# A minibinder against DNA polymerase III subunit chi

The binder covers a patch of DNA polymerase III subunit chi from Burkholderiales where a helix, a loop and a short strand present aromatic side chains flanked by charged ones. All structures and binding outcomes here are computed predictions, and none comes from an experiment.

Target sequence: MTLHVSFYSDAADPLHFACRLIRRALASGKPVGVCVDAAQATRLDELLWSFDAAEFIPHRRWDGATAPAPGEVLLVDDAARLPHRGLLLNLRDDMPSDALAFERVLEVIGQAPERVQAGRARYRVYQQSGAKLDHFSAAG

Starting binder, 83 residues: NEEEKKKQAKYIVHALNRALEEVKDEEVKSEIEKLIDIFSNVDNIDKDSIKEAIKFVEKNKGHLRRPEAKALVRQLTLLLDLL

Folding the sequences together gives this model.
């Protein structure tokens, strides 16, 4: 009913922090999608393969064709393309398409000024939409 | 333990299926399919099959994406240690 958005700000390494956050999100048992542009998708894919050997993160870049394996994290460039509306991790500057339909959105904000500015803009959109907002530090 | 073995076998199968989607060489594909069959049933897995899988991945690194090959060797090594 009400969207829950969690902002994780001040991430020194947003992609590495995203890997940690994805692993925690998977523990919820809910479907997880990641909205990420193509260049960052390549880097995130490589990191997820090697992030933690003992806690491997099953994932794929989603093409819309093959049914994903249970628990498989789906990487997309447009959140609307996800086959679910469970948990969405956003790594793009743009407002995620169909964001308000998700159960929960996780926003990871890096340290670069333009990323911070884009994140503040999205925060205001979520706030104006009546979302339940939480804010955490991703510093580390 | 048995739960950890099953988990690692699932991860290996996932990585093998992903490699199968991208590998172009038909002989390499056929070998990946055989490995998937072995690791899809934990009861069929023994130390020799794991060692042969590691040798296969090492020999065929050129046909695999580097992160996938590294992940496969790592996960296979972890499973070997569990047996």
């Amino acid at each position: 009913m009400t969207l829950h958005v969690s902002f994780y700000s001040d991430a020194a390494d947003p992609l590495h922090f995203a890997c940690r956050l994805i692993r925690r999100a998977l523990a919820s048992g809910k479907p997880v999608g990641v909205c990420v542009d193509a260049a960052q998708a390549t880097r995130l894919d490589e990191l997820l393969w090697s992030f933690d050997a003992a806690e491997f993160i099953p994932h794929r870049r989603w093409d819309g064709a093959t049914a994903p394996a249970p628990g498989e994290v789906l990487l997309v460039d447009d959140a609307a393309r996800l086959p679910h509306r469970g948990l969405l991790l956003n790594l793009r500057d743009d407002m995620p398409s169909d964001a308000l339909a998700f159960e929960r959105v996780l926003e990871v904000i890096g340290q670069a000024p333009e990323r911070v500015q884009a994140g503040r803009a999205r925060y205001r959109v979520y706030q104006q939409s009546g979302a339940k907002l939480d804010h955490f530090s991703a510093a580390g | 333990n048995e739960e950890e073995k099953k988990k690692q076998a699932k991860y290996i199968v996932h990585a093998l299926n992903r490699a199968l989607e991208e590998v172009k060489d038909e002989e390499v594909k056929s070998e990946i399919e055989k490995l998937i069959d072995i690791f899809s049933n934990v009861d069929n897995i023994d130390k020799d099959s794991i060692k042969e899988a590691i040798k296969f991945v090492e020999k065929n690194k050129g046909h695999l994406r580097r992160p996938e090959a590294k992940a496969l060797v790592r996960q296979l090594t972890l499973l070997l240690d569990l047996l």

The binder meets this patch with helix 1, helix 4 and the loop residue Arg65. Each variant is built on and compared with the template, meaning the best design so far.

## Around the target's Trp49 and Phe56

Might Arg18→Glu, in helix 1, be expected to weaken binding? Yes, poorer binding is predicted. Arg18 lies against the target's Trp49 and Arg60 and hydrogen-bonds to its His59 backbone. The variant cannot be placed reliably, which suggests these contacts matter more than relieving repulsion between the two arginines.

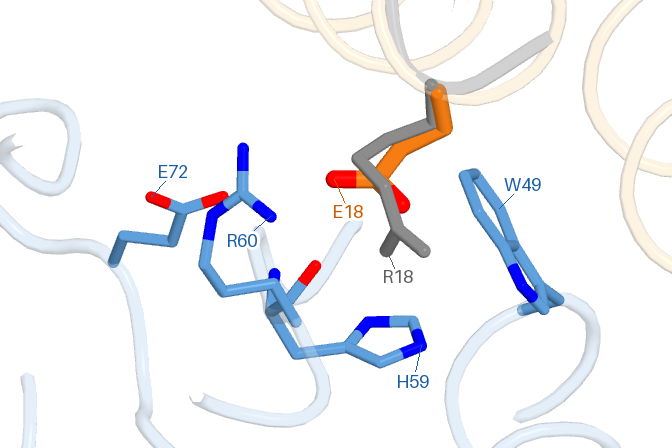
Arg18→Glu overlaid on the earlier pose, with the old side chain gray, the new one orange, and target Trp49, His59, Arg60 and Glu72 blue. These views use one predicted model apiece and draw its polar contacts as dashes; the description keeps to bonds found in a majority of the models.

Following Ala71→Leu, in helix 4, how does the binder compare with the template? It is predicted to bind worse. Ala71 rests against the target's Trp49, and with leucine the binding position becomes uncertain. There may be room for little more than a methyl group.

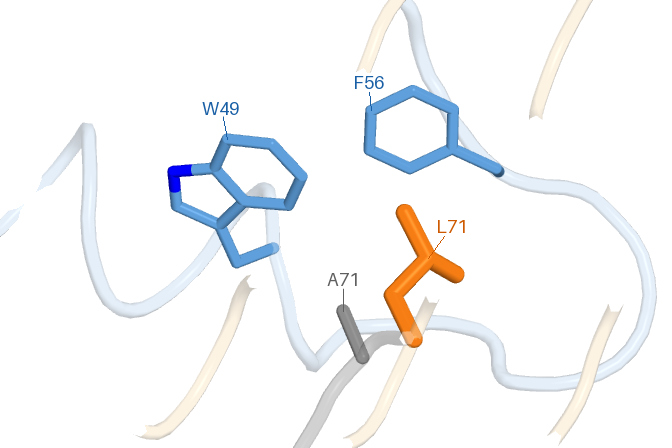
Ala71→Leu beside target Trp49 and Phe56.

Does Tyr11→Trp, in helix 1, do anything to binding? Not really; it is predicted to be neutral. The larger ring keeps contact with the target's Phe56 and also reaches its Trp49, while binder Arg74 loses a hydrogen bond to the target's Ser50 backbone.

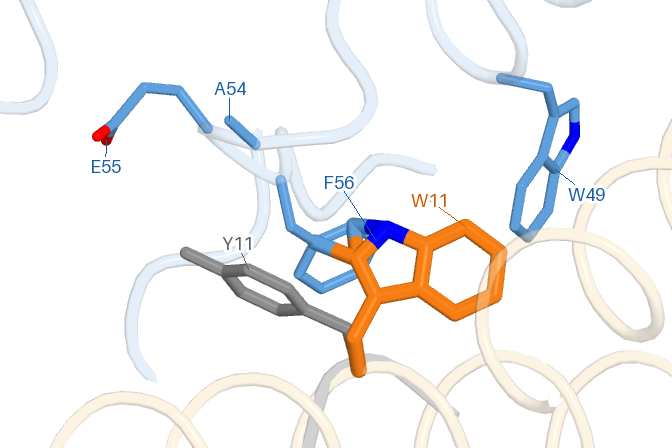
Tyr11→Trp near target Trp49, Glu55 and Phe56.

Does His14→Tyr, in helix 1, make this a weaker binder? No, a far stronger one is predicted. Like histidine, tyrosine contacts the target's Phe56, Pro58 and Glu72 and hydrogen-bonds to its His59 backbone. It leaves Trp49 but adds a hydrogen bond to Glu72, plausibly thanks to the reach of its hydroxyl. This variant becomes the template.

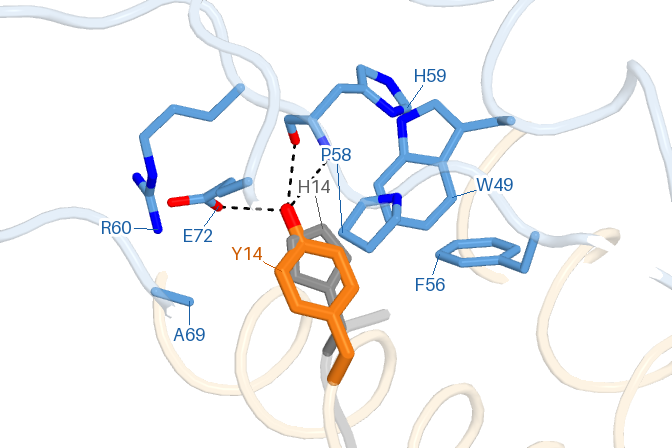
His14→Tyr among target Phe56, Pro58, His59 and Glu72.

## The edges of the patch

Is Glu21→Ala, in helix 1, a gain, a loss or neutral? A predicted loss. Glu21 forms a salt bridge with the target's Arg60, whereas alanine makes no lasting contact. The acid may also offset the positive charge of binder Arg18 nearby.

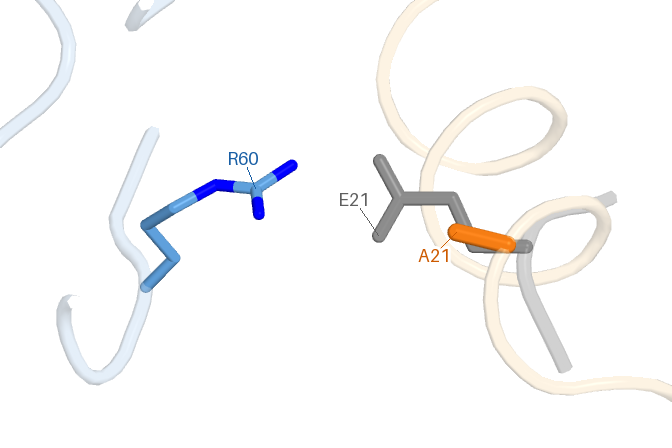
Glu21→Ala opposite target Arg60.

Might Tyr11→Val be expected to bind more poorly? No; binding should be similar. Tyr11 now touches the target's Glu55 and Phe56, and valine keeps only Phe56. A small nonpolar contact appears sufficient.

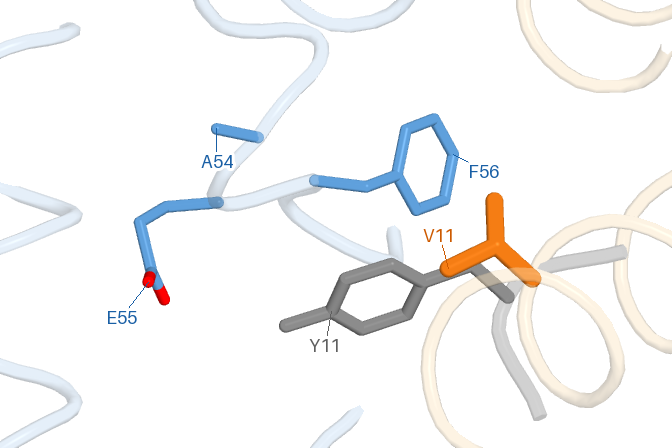
Tyr11→Val near target Ala54, Glu55 and Phe56.

Following Glu68→Gln and Arg74→Leu, both in helix 4, how does the binder fare? It is predicted to bind better. Gln68 keeps the contact with the target's Trp49 while shedding a charge. Leu74 gives up arginine's hydrogen bonds to the target's Trp49 and Ser50 backbone and only grazes its Ala53, while binder Leu78 gains contact with target Ala54. Neither edit can be credited alone, and both enter the template.

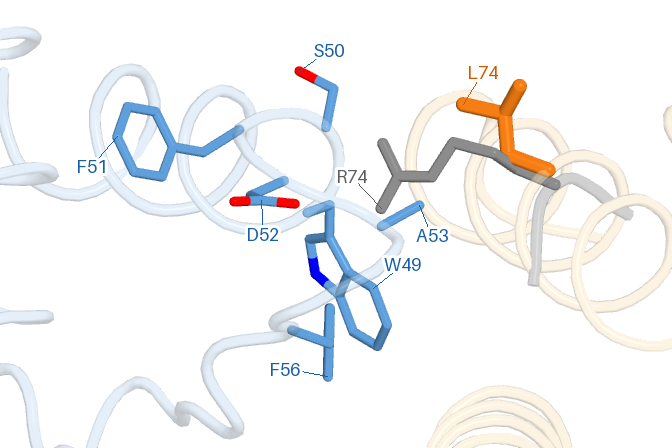
Arg74→Leu near target Trp49, Ser50 and Ala53.

## Helix 1 and the target's loop and strand

Do Tyr14→Gln and Ala15→Ile affect binding at all? Yes, they are predicted to weaken it greatly. Gln14 loses both of tyrosine's hydrogen bonds and merely brushes the target's Phe56 and Pro58. Ile15, also in helix 1, adds target Phe56 to alanine's Trp49 contact. Losing the ring is a likely cause, though the edits are not separated.

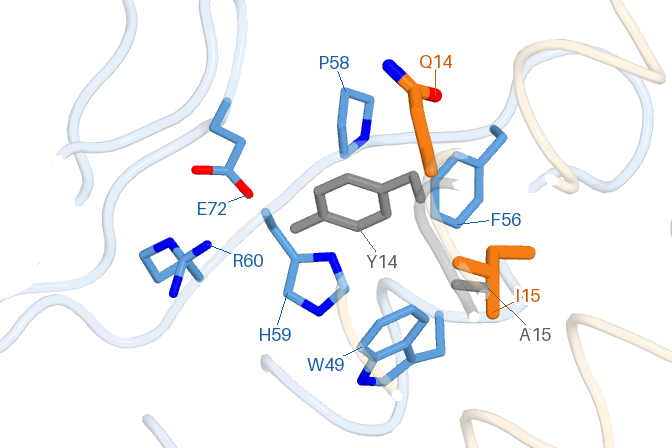
Tyr14→Gln and Ala15→Ile near target Trp49, Phe56, Pro58 and Glu72.

Do Tyr14→Phe and Arg18→Tyr make a weaker binder? Yes, far weaker by prediction. Phe14 has no hydroxyl and touches only the target's Pro58 and Ala69. Tyr18 hydrogen-bonds to the target's His59 backbone and Glu72 but leaves its Arg60. Supplying those bonds from another position apparently does not replace the original arrangement.

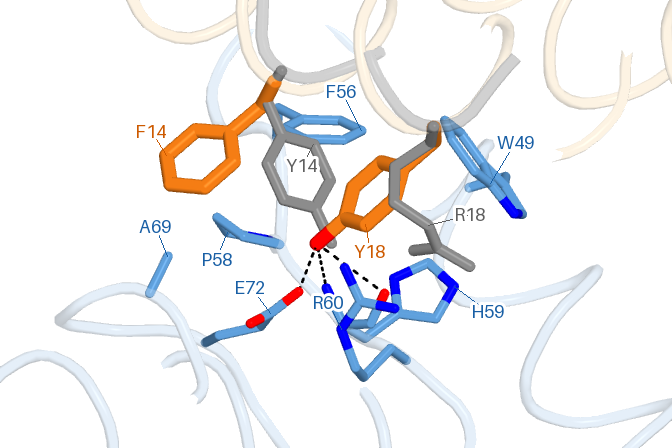
Arg18→Tyr and Tyr14→Phe near target Phe56, Pro58, His59 and Glu72.

Are Tyr11→Phe and Leu74→Ile a gain, a loss or neutral? A large predicted loss. Phe11 keeps the target's Phe56 but not its Glu55, Ile74 sits more firmly against its Ala53, and binder Leu78 loses target Ala54. These modest shifts do not explain so large a drop.

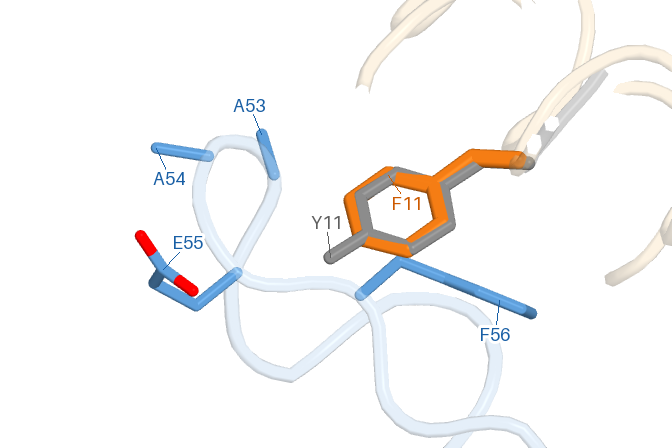
Tyr11→Phe beside target Glu55 and Phe56.

Might Tyr11→Trp be expected to bind more poorly on this template? No; binding should again be similar. Tryptophan trades the target's Glu55 for its Pro58 and keeps Phe56, so extra bulk seems to bring no advantage.

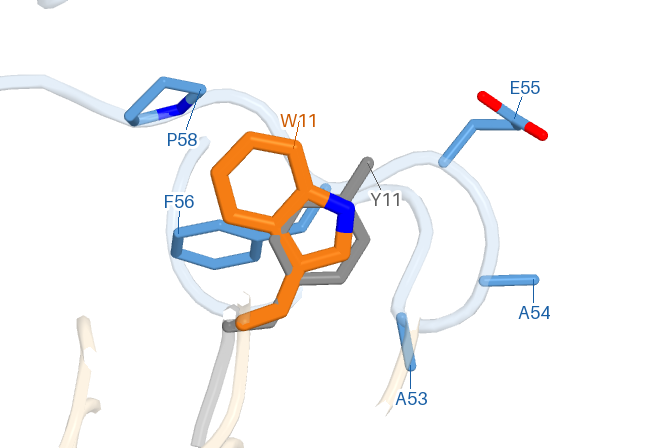
Tyr11→Trp near target Glu55, Phe56 and Pro58.

Following Tyr14→Arg, how does the binder compare? It is predicted to bind far worse, and no dependable pose emerges. Arginine could in principle pair with the target's Glu72, but its flexible chain is probably a poor substitute for a ring seated against target Phe56 and Pro58.

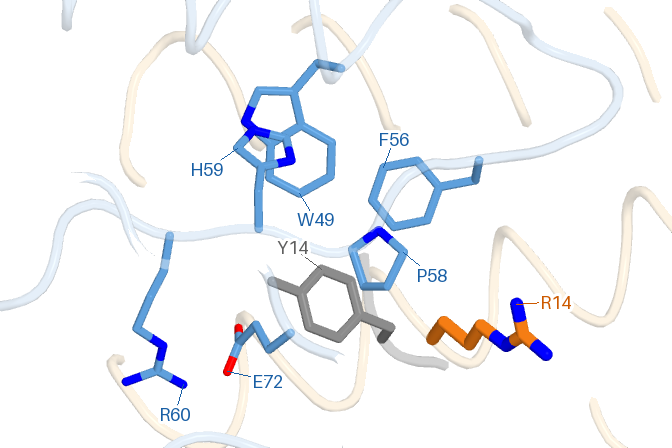
Tyr14→Arg near target Phe56, Pro58, His59 and Glu72.

## Charged partners and central contacts

Do Arg65→Phe and Leu74→Val change binding? Yes, they are predicted to weaken it. Position 65 exchanges a salt bridge with the target's Asp45 for contact with its Trp49, and Val74 rests on its Ala53. The missing charge pair may be responsible, though valine could contribute.

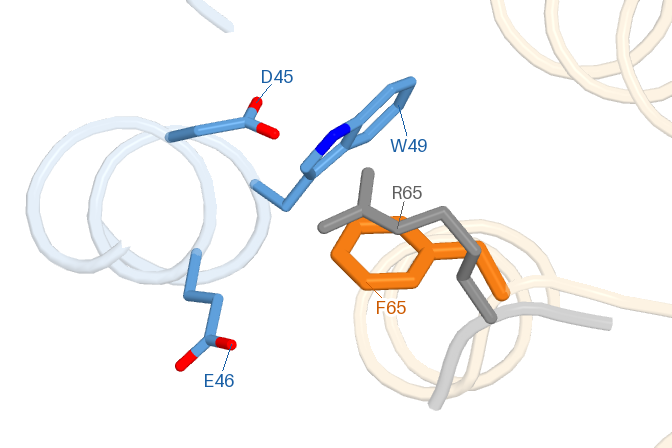
Arg65→Phe near target Asp45, Glu46 and Trp49.

Do Tyr11→Ser and Glu21→Thr make a weaker binder? Yes, a much weaker one is expected. Ser11 still touches the target's Phe56 but not its Glu55, and Thr21 loses the salt bridge to its Arg60. This fits the earlier cost of removing Glu21, and serine's small polar side chain may add to it.

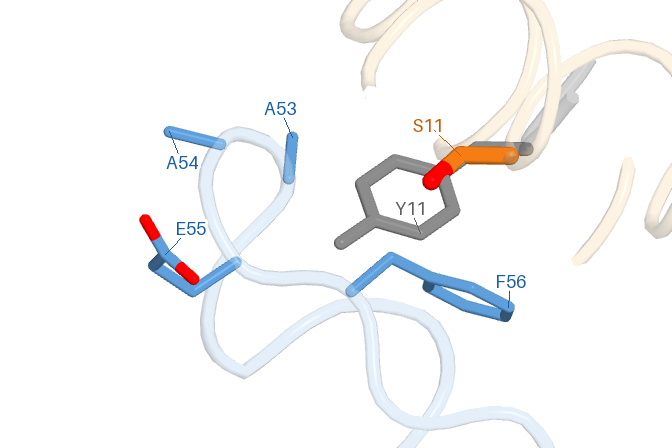
Tyr11→Ser beside target Glu55 and Phe56.

Is Tyr14→His a gain, a loss or neutral? A large predicted loss. The restored histidine still contacts the target's Phe56, Pro58 and Glu72, but here hydrogen-bonds to neither Glu72 nor the His59 backbone. This single edit suggests that tyrosine's bonds matter as well as its packing.

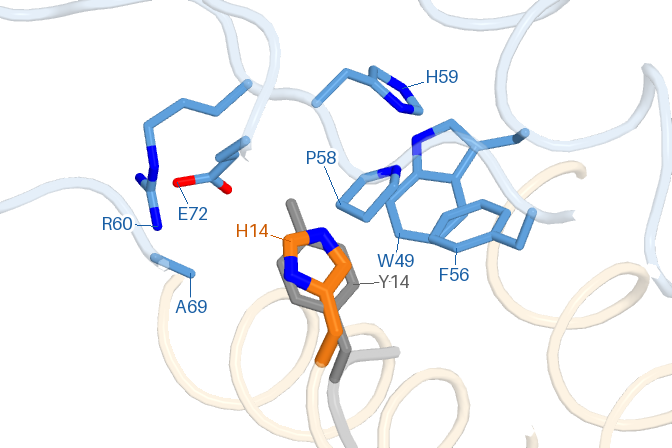
Tyr14→His among target Phe56, Pro58, His59 and Glu72.

Might Arg18→Pro and Ala71→Asn be expected to bind more poorly? Yes, far poorer binding is expected. Both original residues touch the target's Trp49, and the variant has no trustworthy placement. Proline may distort helix 1, and asparagine puts a larger, polar group into a seemingly tight space.

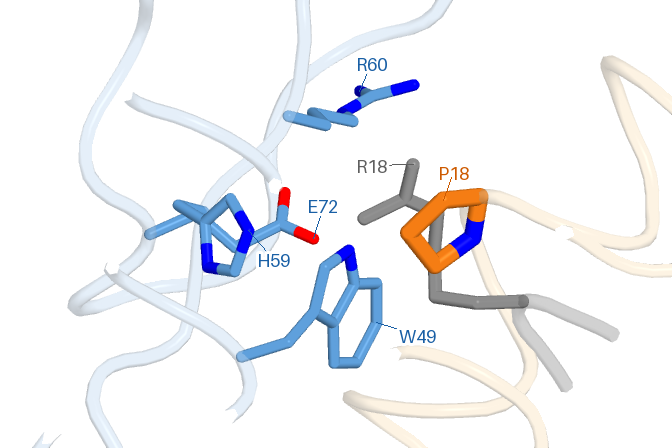
Arg18→Pro near target Trp49, His59 and Arg60.

## Both flanks of the target's Trp49

Following Pro67→Ile and Gln75→Met, both in helix 4, how does the binder compare? It is predicted to bind better. Ile67 contacts the target's Glu46 and Trp49, as proline does. Met75 settles against the target's Phe56, which glutamine only skims. Better nonpolar packing is a plausible reason, though each edit's share is unknown. Both join the template.

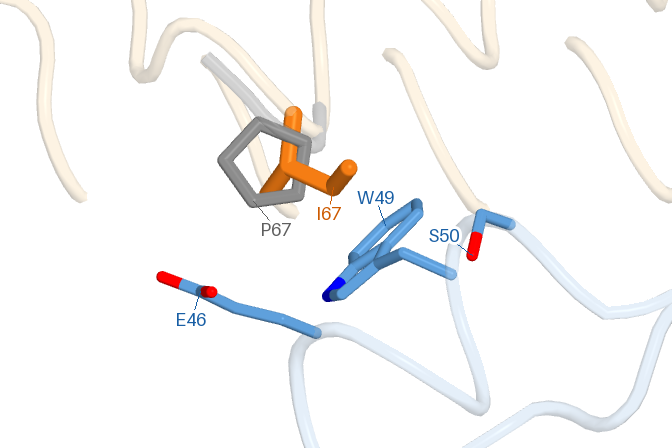
Pro67→Ile beside target Glu46, Trp49 and Ser50.

Do Arg18→Met and Glu21→Gly do anything to binding? Yes, they are predicted to weaken it. Met18 keeps the target's Trp49 but loses its Arg60 and the hydrogen bond to its His59 backbone. Gly21 forms no salt bridge and may loosen the helix.

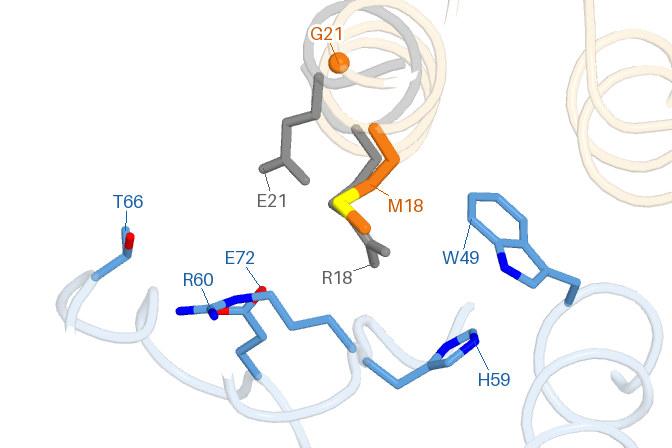
Arg18→Met and Glu21→Gly near target Trp49, His59 and Arg60.

Do Arg65→Thr and Leu74→Phe make a weaker binder? Yes, weaker by prediction. Thr65 abandons the salt bridge to the target's Asp45, and binder Ile67 loses target Glu46. Phe74 touches the target's Ala53, as leucine now does. The lost bridge is again a suspect, but position 74 changes too.

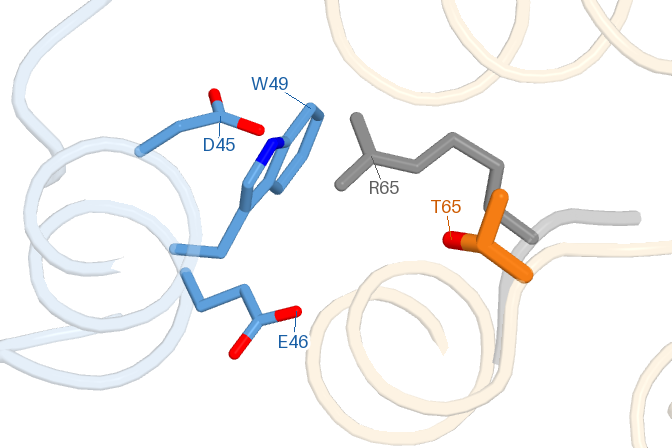
Arg65→Thr near target Asp45, Glu46 and Trp49.

## What this target wants from a binder

The best design carries His14→Tyr, Pro67→Ile, Glu68→Gln, Arg74→Leu and Gln75→Met. It has a confidently modelled interface and is predicted to bind far better than the starting binder.

Its sequence: NEEEKKKQAKYIVYALNRALEEVKDEEVKSEIEKLIDIFSNVDNIDKDSIKEAIKFVEKNKGHLRRIQAKALVLMLTLLLDLL

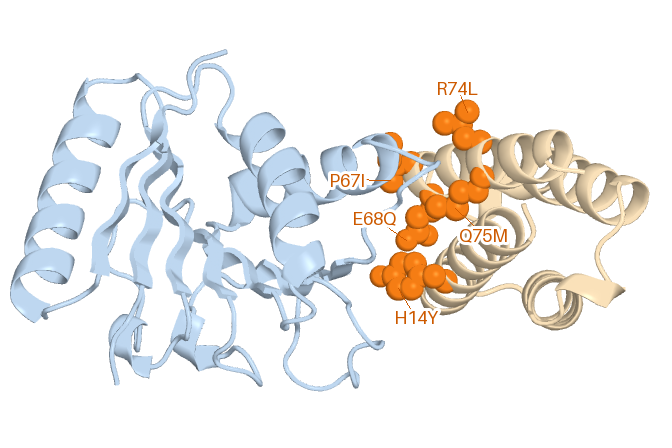
The final complex, with the target pale blue, the binder pale orange and side chains that differ from the start as orange spheres.

The predictions most clearly favor tyrosine at binder position 14, with its ring against the target's Phe56 and Pro58 and hydrogen bonds to its His59 backbone and Glu72. Around the target's Trp49, they favor the binder's long Arg18 and small Ala71. At the rim, they favor charge pairs: binder Glu21 with target Arg60 and, less certainly, binder Arg65 with target Asp45. Binder Lys7 pairs with target Glu55 but is never varied.

In helix 4, the predictions favor nonpolar Ile67, Leu74 and Met75 with uncharged Gln68, although these are supported only in pairs. Binder position 11 tolerates tyrosine, tryptophan or valine against the target's Phe56. The models argue against replacing the binder's Tyr14 or Arg18, enlarging its Ala71, or removing its salt bridges to the target's Arg60 and Asp45.